Substitutions at the interface between a nanobody and a bacterial DUF4325 protein

The target is a bacterial protein containing a DUF4325 domain, and the sequence used here may represent only one domain of it. The site is a patch of helices, strands and connecting loops that offers aromatic side chains, exposed backbone and several lysines. The binder is a 121-residue nanobody that meets this patch mainly through its CDR loops.

Target sequence: MHIRFSTLGKHLSTRRDGAVMREKIARGIEEKQWIELDFDGVEVISNSFADECFAKLMFDYDLPTVKSSTTFKNASPFIKAVIANSFKERLHTMHMA

Starting nanobody: QVQLVESGGGLVQAGGSLRLSCAASGFTLGDTREHWYRQAPGKEREWVAAIFSSWGSTHYADSVKGRFTISRDNAKNTVYLQMNSLKPEDTAVYYCNVARKSSSGLLESYWGQGTQVTVSA

Predicted structure:
Amino acid sequence: MHIRFSTLGKHLSTRRDGAVMREKIARGIEEKQWIELDFDGVEVISNSFADECFAKLMFDYDLPTVKSSTTFKNASPFIKAVIANSFKERLHTMHMA
Amino acid sequence: QVQLVESGGGLVQAGGSLRLSCAASGFTLGDTREHWYRQAPGKEREWVAAIFSSWGSTHYADSVKGRFTISRDNAKNTVYLQMNSLKPEDTAVYYCNVARKSSSGLLESYWGQGTQVTVSA
Repeated sequence: MHIRFSTLGKHLSTRRDGAVMREKIARGIEEKQWIELDFDGVEVISNSFADECFAKLMFDYDLPTVKSSTTFKNASPFIKAVIANSFKERLHTMHMA
Repeated sequence: QVQLVESGGGLVQAGGSLRLSCAASGFTLGDTREHWYRQAPGKEREWVAAIFSSWGSTHYADSVKGRFTISRDNAKNTVYLQMNSLKPEDTAVYYCNVARKSSSGLLESYWGQGTQVTVSA
């Protein structure tokens, strides 16, 4: 499964778009797909998109399962850091150290 | 042909250390998922540790955090599990698991034969 985030534009900013893409990722996890998260053409990702699309996967999957199913493609260190921080912040509010 | 061969198990006293190795052949460790599992007699196989290279992170089961360290050496195409401060409850057969992308775009995982670790009181 190859997910091209640039189909949403250069800026990934809305929770609505985040939720749609989260459902695609979740389906790929259930189907045991090798999921490629492609950020080519993406300039910015907001904290709210990162939380809605990625961190909220933890409602149904543990973090090792999410990381085992997904691979970053063309993701800048900044994009990876925003996504990683969204998981860290949600885990902190769930009191999971 | 894809193979994973574990080694480094054995008998050790409580408080001791062991280093497990998992040598991969037939493919290159790269954009892959590396795991260690263990199975104690009469128990279900449990997950121990993982490397997620694309994420730049490692993860551990709560029971081994701070005592075990997973790593890999790309030059040797080998995954390691450094086990420190071993306890009798760590006694198990330890299995290496590597997942990679299949030709059909699915996750495809491979298992080693396992290596016995026995921790005496």

Residues are numbered sequentially along each chain, without an antibody numbering scheme. All structures and effects on binding described here are computed, and none has been measured. Each trial makes its substitutions in the best design so far and is compared with that design.

1. A99V enlarges a CDR3 alanine that only grazes target W34. The substitution is predicted to stabilize the complex and is carried forward. Valine also touches W34 only lightly, so the contacts do not explain the gain, although its extra methyl groups may fill space at the base of the loop.

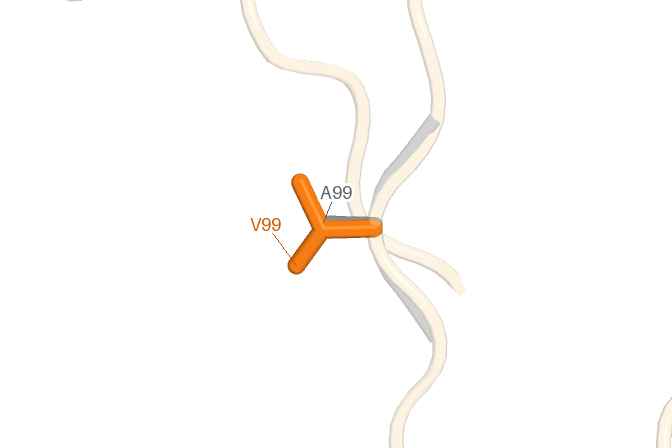
Close-up of A99V, with the old side chain gray and the new one orange; target residues, blue in these views, are too distant to be drawn here. Each close-up shows one of several predicted models, with close polar atoms joined by dashes; the discussion ignores those that don't recur across predictions.

2. W55L replaces a CDR2 tryptophan that lies against target K67, F72, I83 and F87 and hydrogen-bonds to T70. This is predicted to destabilize the complex greatly, and W55 stays. Leucine retains F72 and I83 but loses the rest, and the salt bridge from binder D31 to target K73 also disappears, despite some new packing elsewhere. Hydrophobicity alone seems insufficient without the reach and hydrogen-bonding ability of the indole.

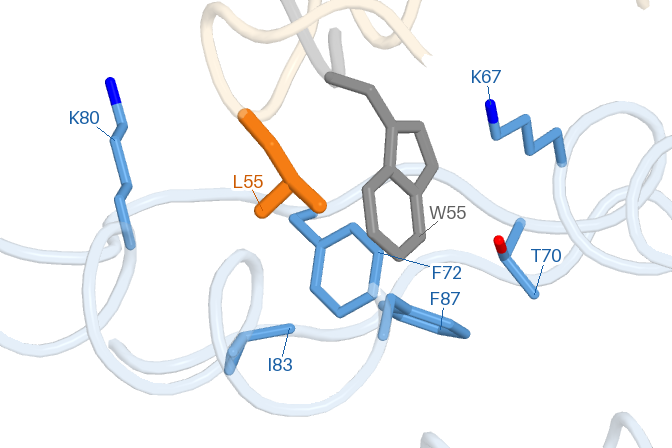
W55L with target K67, T70, F72, K80, I83 and F87.

3. K101F and L107E change CDR3 together. K101 rests on target W34 and forms a salt bridge with E36, while L107 contacts target K32, Q33, W34 and S69 and makes a backbone hydrogen bond with K32. The pair is predicted to destabilize the complex severely and is discarded. The variant cannot be placed reliably on the target. Losing the salt bridge or putting a charge beside W34 could each be responsible.

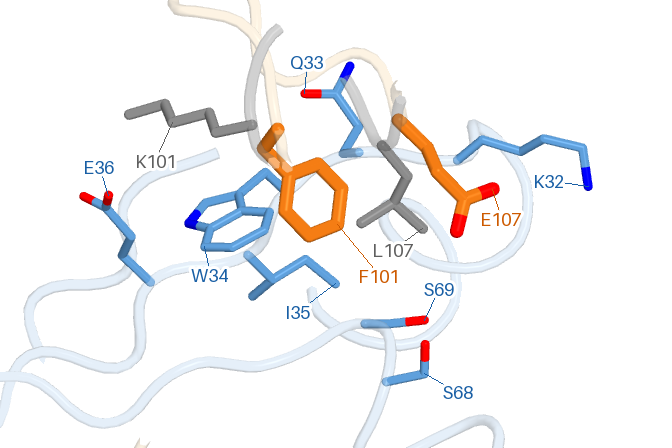
K101F and L107E laid onto the earlier design's pose, near target K32, Q33, W34, E36 and S69.

4. F52W enlarges a CDR2 ring lying against target P64, K67 and S68, while L106S shortens a CDR3 side chain resting on target Q33. Together they are predicted to destabilize the complex, and neither is kept. Tryptophan reaches target L63 but leaves S68, serine only brushes K32, Q33 and W34, and binder D31 loses its contacts with target W34 and K73. The larger ring may shift the nanobody, though the lost leucine packing could matter as well.

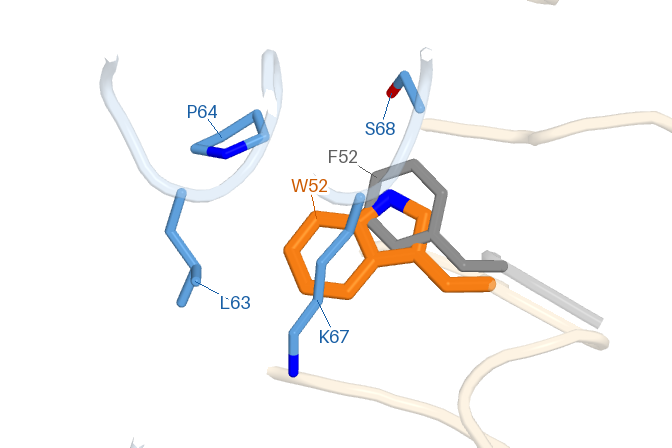
F52W with target L63, P64, K67 and S68.

5. F52Q and L107F alter the phenylalanine over target P64, K67 and S68 and the leucine beside target W34. A large destabilization is predicted, and the pair is dropped. No dependable binding arrangement emerges. Glutamine may cover the proline poorly, or phenylalanine may crowd the target loop, and this trial cannot distinguish the two.

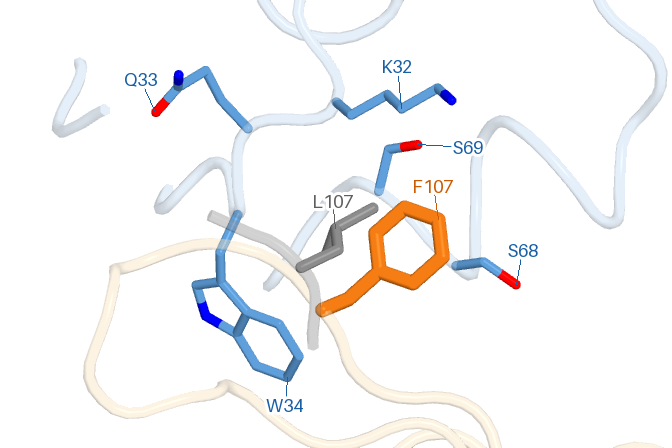
L107F with target K32, Q33, W34, S68 and S69.

6. D31N and R33S both lie in CDR1. D31 touches target W34 and pairs with K73; R33 lies against target W34 and S68 and hydrogen-bonds to T71 and to the backbone of S68 and T70. The combination is predicted to destabilize the complex strongly and is set aside. The position of the binder becomes uncertain. Removing the acid ends the charge pairing, and serine is probably too short to reach the same backbone, so either could contribute.

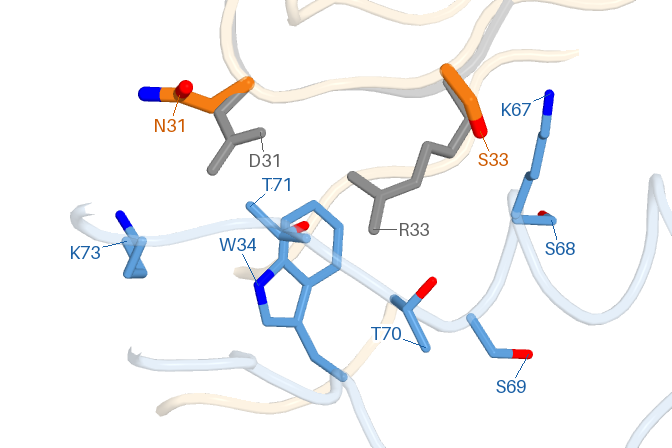
D31N and R33S laid onto the earlier design's pose, near target W34, S68, T70, T71 and K73.

7. D31N now appears alone, neutralizing the aspartate that contacts target W34 and K73. It too is predicted to destabilize the complex greatly, again with no reliable pose, and D31 is retained. Asparagine is nearly the same size, which suggests that the charge or the hydrogen-bond accepting pattern of aspartate matters in this design. Since D31N suffices for such a loss, the previous trial says little about R33S.

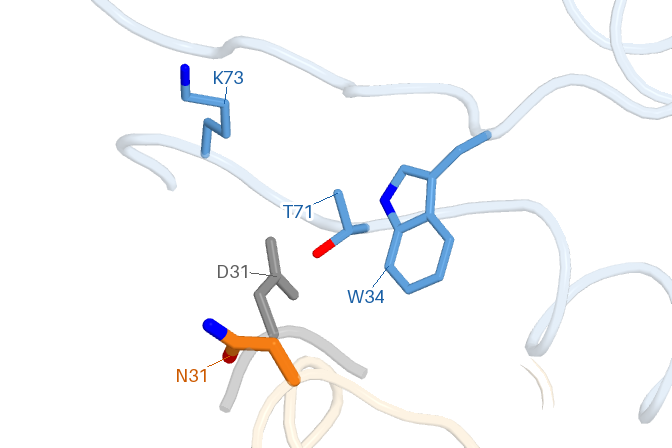
D31N with target W34, T71 and K73.

8. L106N puts an amide in place of the leucine resting on target Q33. The change is predicted to destabilize the complex and is not adopted. Asparagine makes only glancing contact with target E31, K32, Q33 and W34. It apparently gives up the nonpolar packing of leucine without finding a steady hydrogen bond in return.

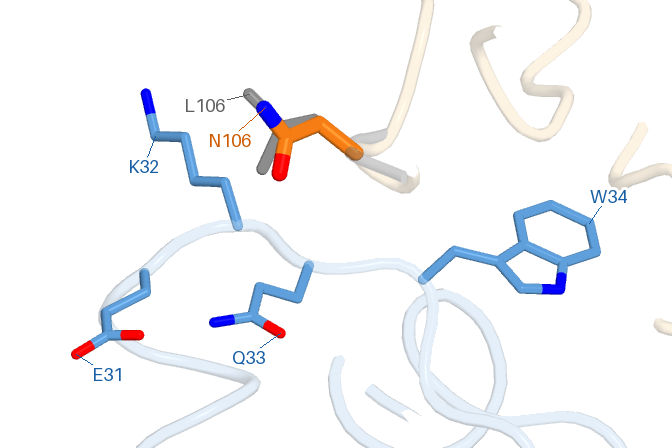
L106N with target E31, K32, Q33 and W34.

9. H35N replaces a CDR1 histidine that just reaches target S68, and L107D replaces the leucine against target K32, Q33, W34 and S69. The pair is predicted to destabilize the complex severely, so both original residues remain. The model offers no trustworthy placement. As in trial 3, an acid at binder position 107 may be poorly suited to the neighboring tryptophan, but neither trial isolates it.

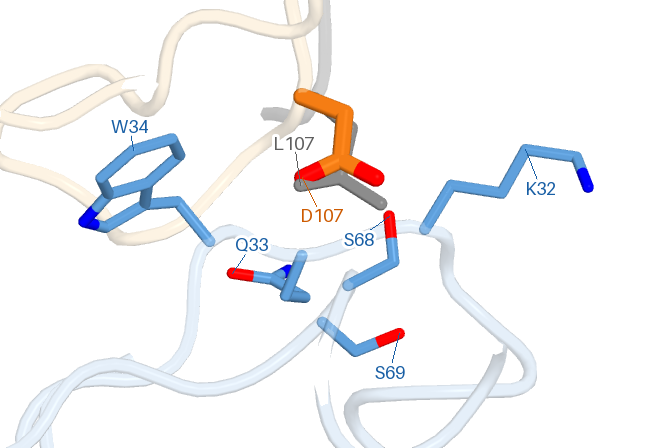
L107D laid onto the earlier design's pose, near target K32, Q33, W34, S68 and S69.

10. R33E reverses the charge of the arginine that contacts target W34 and hydrogen-bonds to T71 and the backbone of S68 and T70. The predicted result is a strongly destabilized complex, and the substitution is rejected. The variant has no well-defined pose. A likely reason is that backbone carbonyls need hydrogen-bond donors, which a glutamate side chain cannot supply.

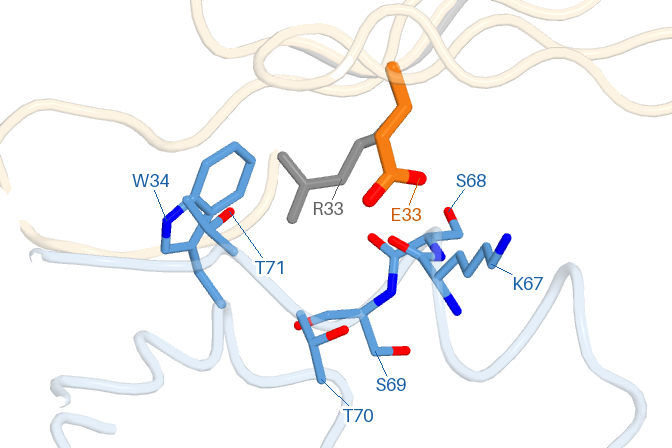
R33E laid onto the earlier design's pose, near target W34, K67, S68, T70 and T71.

11. S54I changes a CDR2 serine that sits against target T71, hydrogen-bonds to the backbone of F72 and uses its own backbone to bond with K80. This is predicted to destabilize the complex greatly, and serine stays. The binder can no longer be positioned with confidence. Isoleucine lacks the hydroxyl and is probably too bulky for such a close approach to the strand.

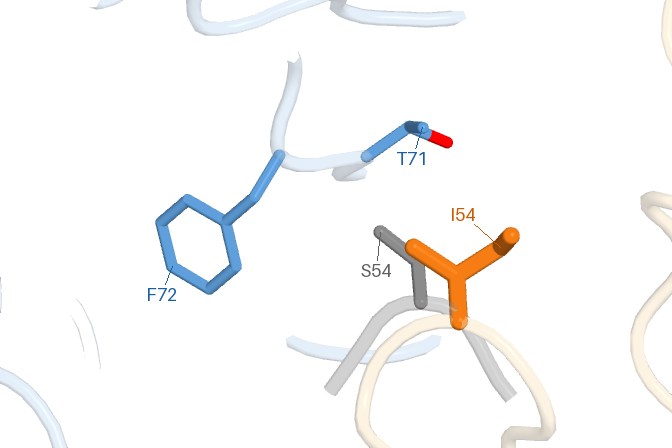
S54I with target T71 and F72.

12. W55Y tries another aromatic residue in place of the tryptophan that bonds to target T70 and contacts K67, F72, I83 and F87. A large destabilization is predicted, without a credible pose, and W55 is kept. Taken with W55L, this suggests that the pocket suits the particular shape of the indole and the position of its NH group.

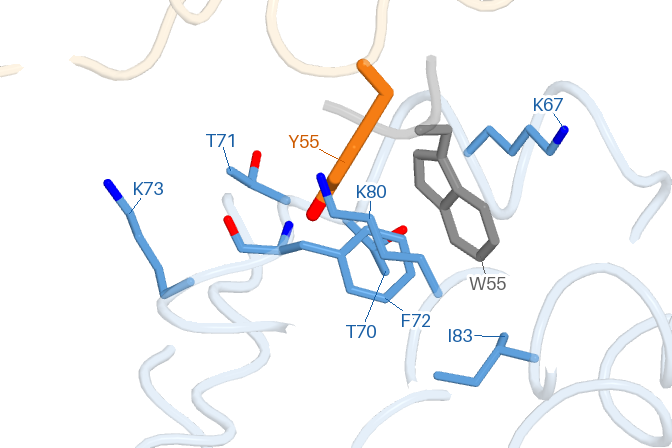
W55Y laid onto the earlier design's pose, near target K67, T70, F72, K80 and I83.

13. G56D adds a side chain to a CDR2 position that has no consistent contact with the target. It is predicted to stabilize the complex and joins A99V in the best design so far. Aspartate forms a salt bridge with target K80, the likely source of the gain. Binder H35 also acquires a hydrogen bond to target S68, and binder S54 gains one to target T71 as binder R33 loses its own.

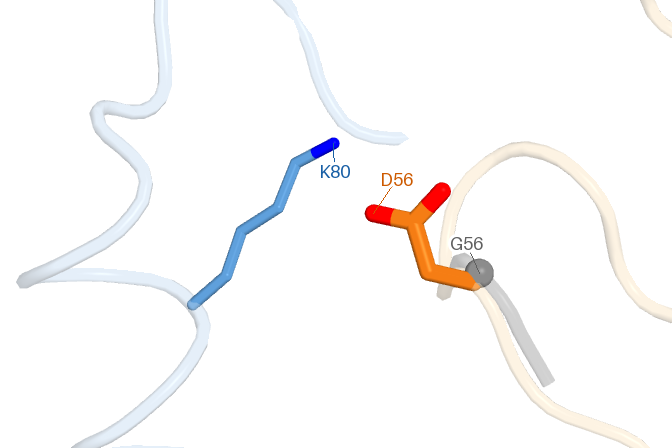
G56D with target K80.

14. L106R introduces a long, basic side chain where leucine rests on target Q33. The substitution is predicted to destabilize the complex and is not kept. Arginine hydrogen-bonds to the backbone of target E31 instead. Binder R33 regains its bond to target T71, but D31 and S54 lose theirs, and framework W47 leaves target P64. In this design the new bond seems not to repay those losses.

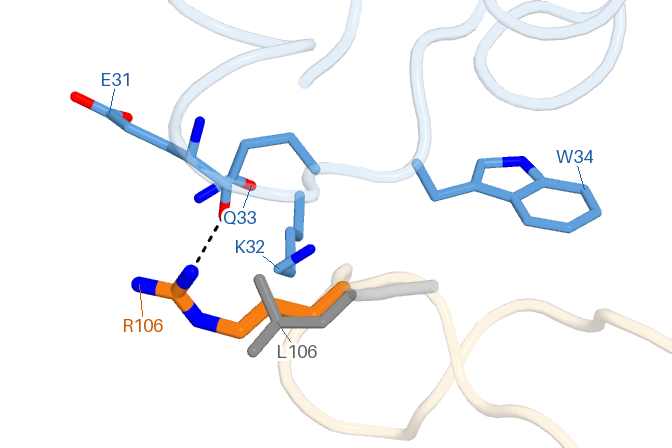
L106R with target E31, K32, Q33 and W34.

15. L107A trims the leucine that lies against target K32, Q33, W34 and S69. It is predicted to destabilize the complex greatly, and this variant is abandoned. The backbone bond to K32 survives, but the packing is gone. Binder R33 makes new contacts with target S69 and T70, while binder D31 loses target W34 and T71 and binder H35 loses target S68. With arginine at position 33, removing the leucine appears to unsettle CDR1 as well.

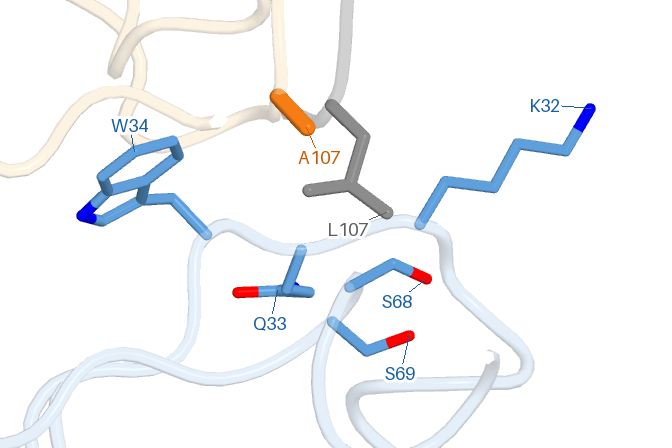
L107A with target K32, Q33, W34, S68 and S69.

16. D31S and H35L replace the aspartate that now contacts target W34 and hydrogen-bonds to T71, and the histidine bonded to target S68. Together they are predicted to destabilize the complex, and neither is retained. Serine only skims W34, leucine makes no lasting contact, and binder S54 cedes its bond with target T71 to binder R33. Lost polar contacts plausibly explain the result. The penalty is milder than for D31N, so the need for an acid at position 31 may depend on the replacement and its surroundings.

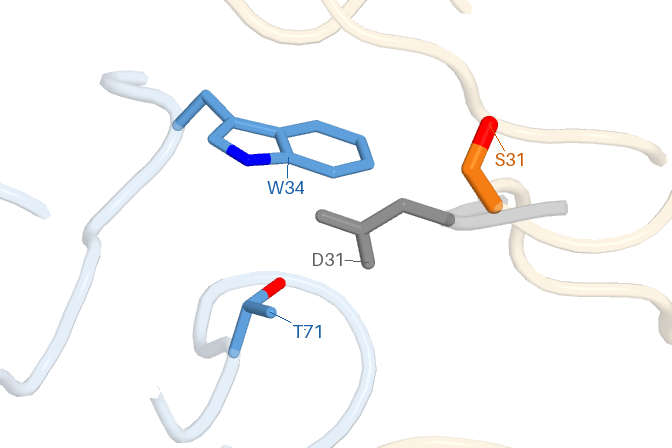
D31S with target W34 and T71.

17. H35S and D56Y change the histidine bonded to target S68 and the aspartate paired with target K80. The pair is predicted to destabilize the complex severely and is discarded. Serine has no persistent contact, and tyrosine lies against K80 without a salt bridge. Binder D31 and S54 lose their bonds to target T71, and S54 also loses K80. The ring may disturb CDR2, although its effect cannot be separated from that of H35S.

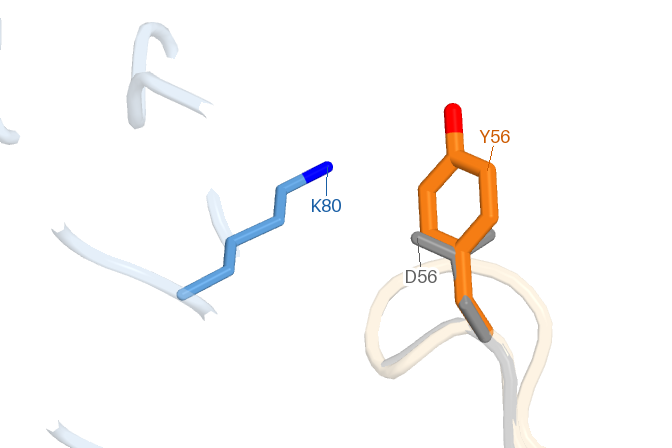
D56Y with target K80.

18. R33N and L107A shorten two side chains that both touch target W34. The arginine also contacts target S68 and bonds to the backbone of S68 and T70, while the leucine also contacts target K32, Q33 and S69. The pair is predicted to stabilize the complex, and both are carried forward. Asparagine hydrogen-bonds to the backbone of target K67, S68 and T70, and alanine keeps the backbone bond to K32 while touching W34 and S69. Binder S54 now rests against target F72, and binder W55 exchanges target I83 for L37. Because L107A alone was strongly unfavorable in the same design, the compact amide probably permits a closer fit in which alanine suffices. R33N is not tested alone.

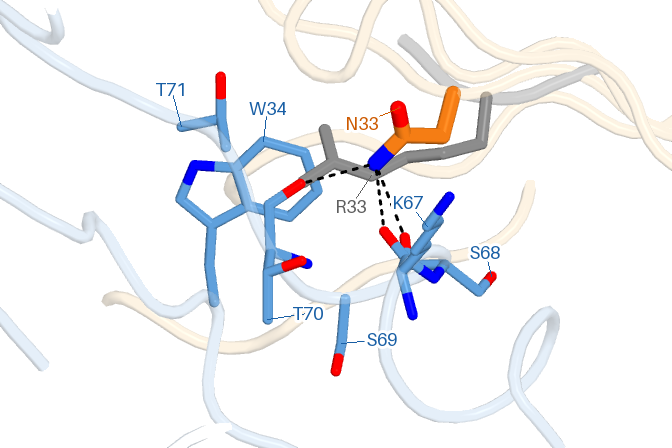
R33N with target W34, K67, S68, S69, T70 and T71.

19. L106R is tried in this updated design, where leucine still rests on target Q33. It is predicted to leave the stability of the complex essentially unchanged, and leucine is retained. Arginine again bonds to the backbone of target E31, this time without the losses elsewhere seen in trial 14. Its cost therefore seems to depend on the rest of the interface.

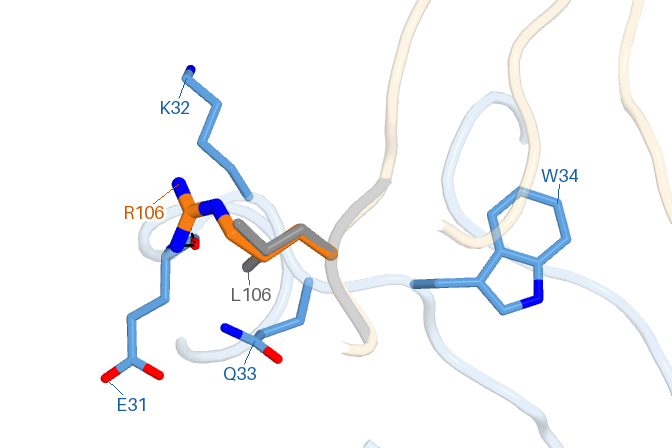
L106R with target E31, K32, Q33 and W34.

The best design overall carries R33N, G56D, A99V and L107A. It is predicted to form a far more stable complex than the starting nanobody, and its interface is modelled with confidence.

Final nanobody: QVQLVESGGGLVQAGGSLRLSCAASGFTLGDTNEHWYRQAPGKEREWVAAIFSSWDSTHYADSVKGRFTISRDNAKNTVYLQMNSLKPEDTAVYYCNVVRKSSSGLAESYWGQGTQVTVSA

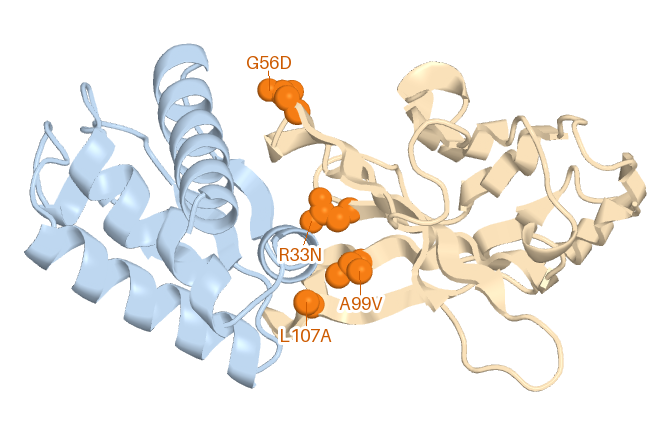
The whole final complex, with the target pale blue, the binder pale orange and the side chains that differ from the start shown as orange spheres.

For this target, the predictions favor a CDR2 with tryptophan at position 55, in the pocket lined by target L37, K67, F72 and F87, and a small serine at 54 against the target strand. Aspartates at binder positions 56 and 31 complement target K80 and K73. Binder position 33 suits a hydrogen-bond donor for the target backbone from K67 to T70, with asparagine favored in combination with alanine at 107. In CDR3, valine is preferred to alanine at 99, and no replacement improves on leucine at 106.

The favored design also retains binder F52 and H59 around target P64 and K67, binder H35 at target S68, binder K101 at target E36, and the backbone bonds from CDR3 to target K32 and W34, although none of these is tested in isolation. The predictions argue against leucine or tyrosine at binder position 55, a bulky branched residue at 54, glutamate at 33, asparagine at 31 and, less conclusively, an acid at 107. They also discourage shortening position 107 to alanine while arginine remains at 33, so these two positions are best chosen together.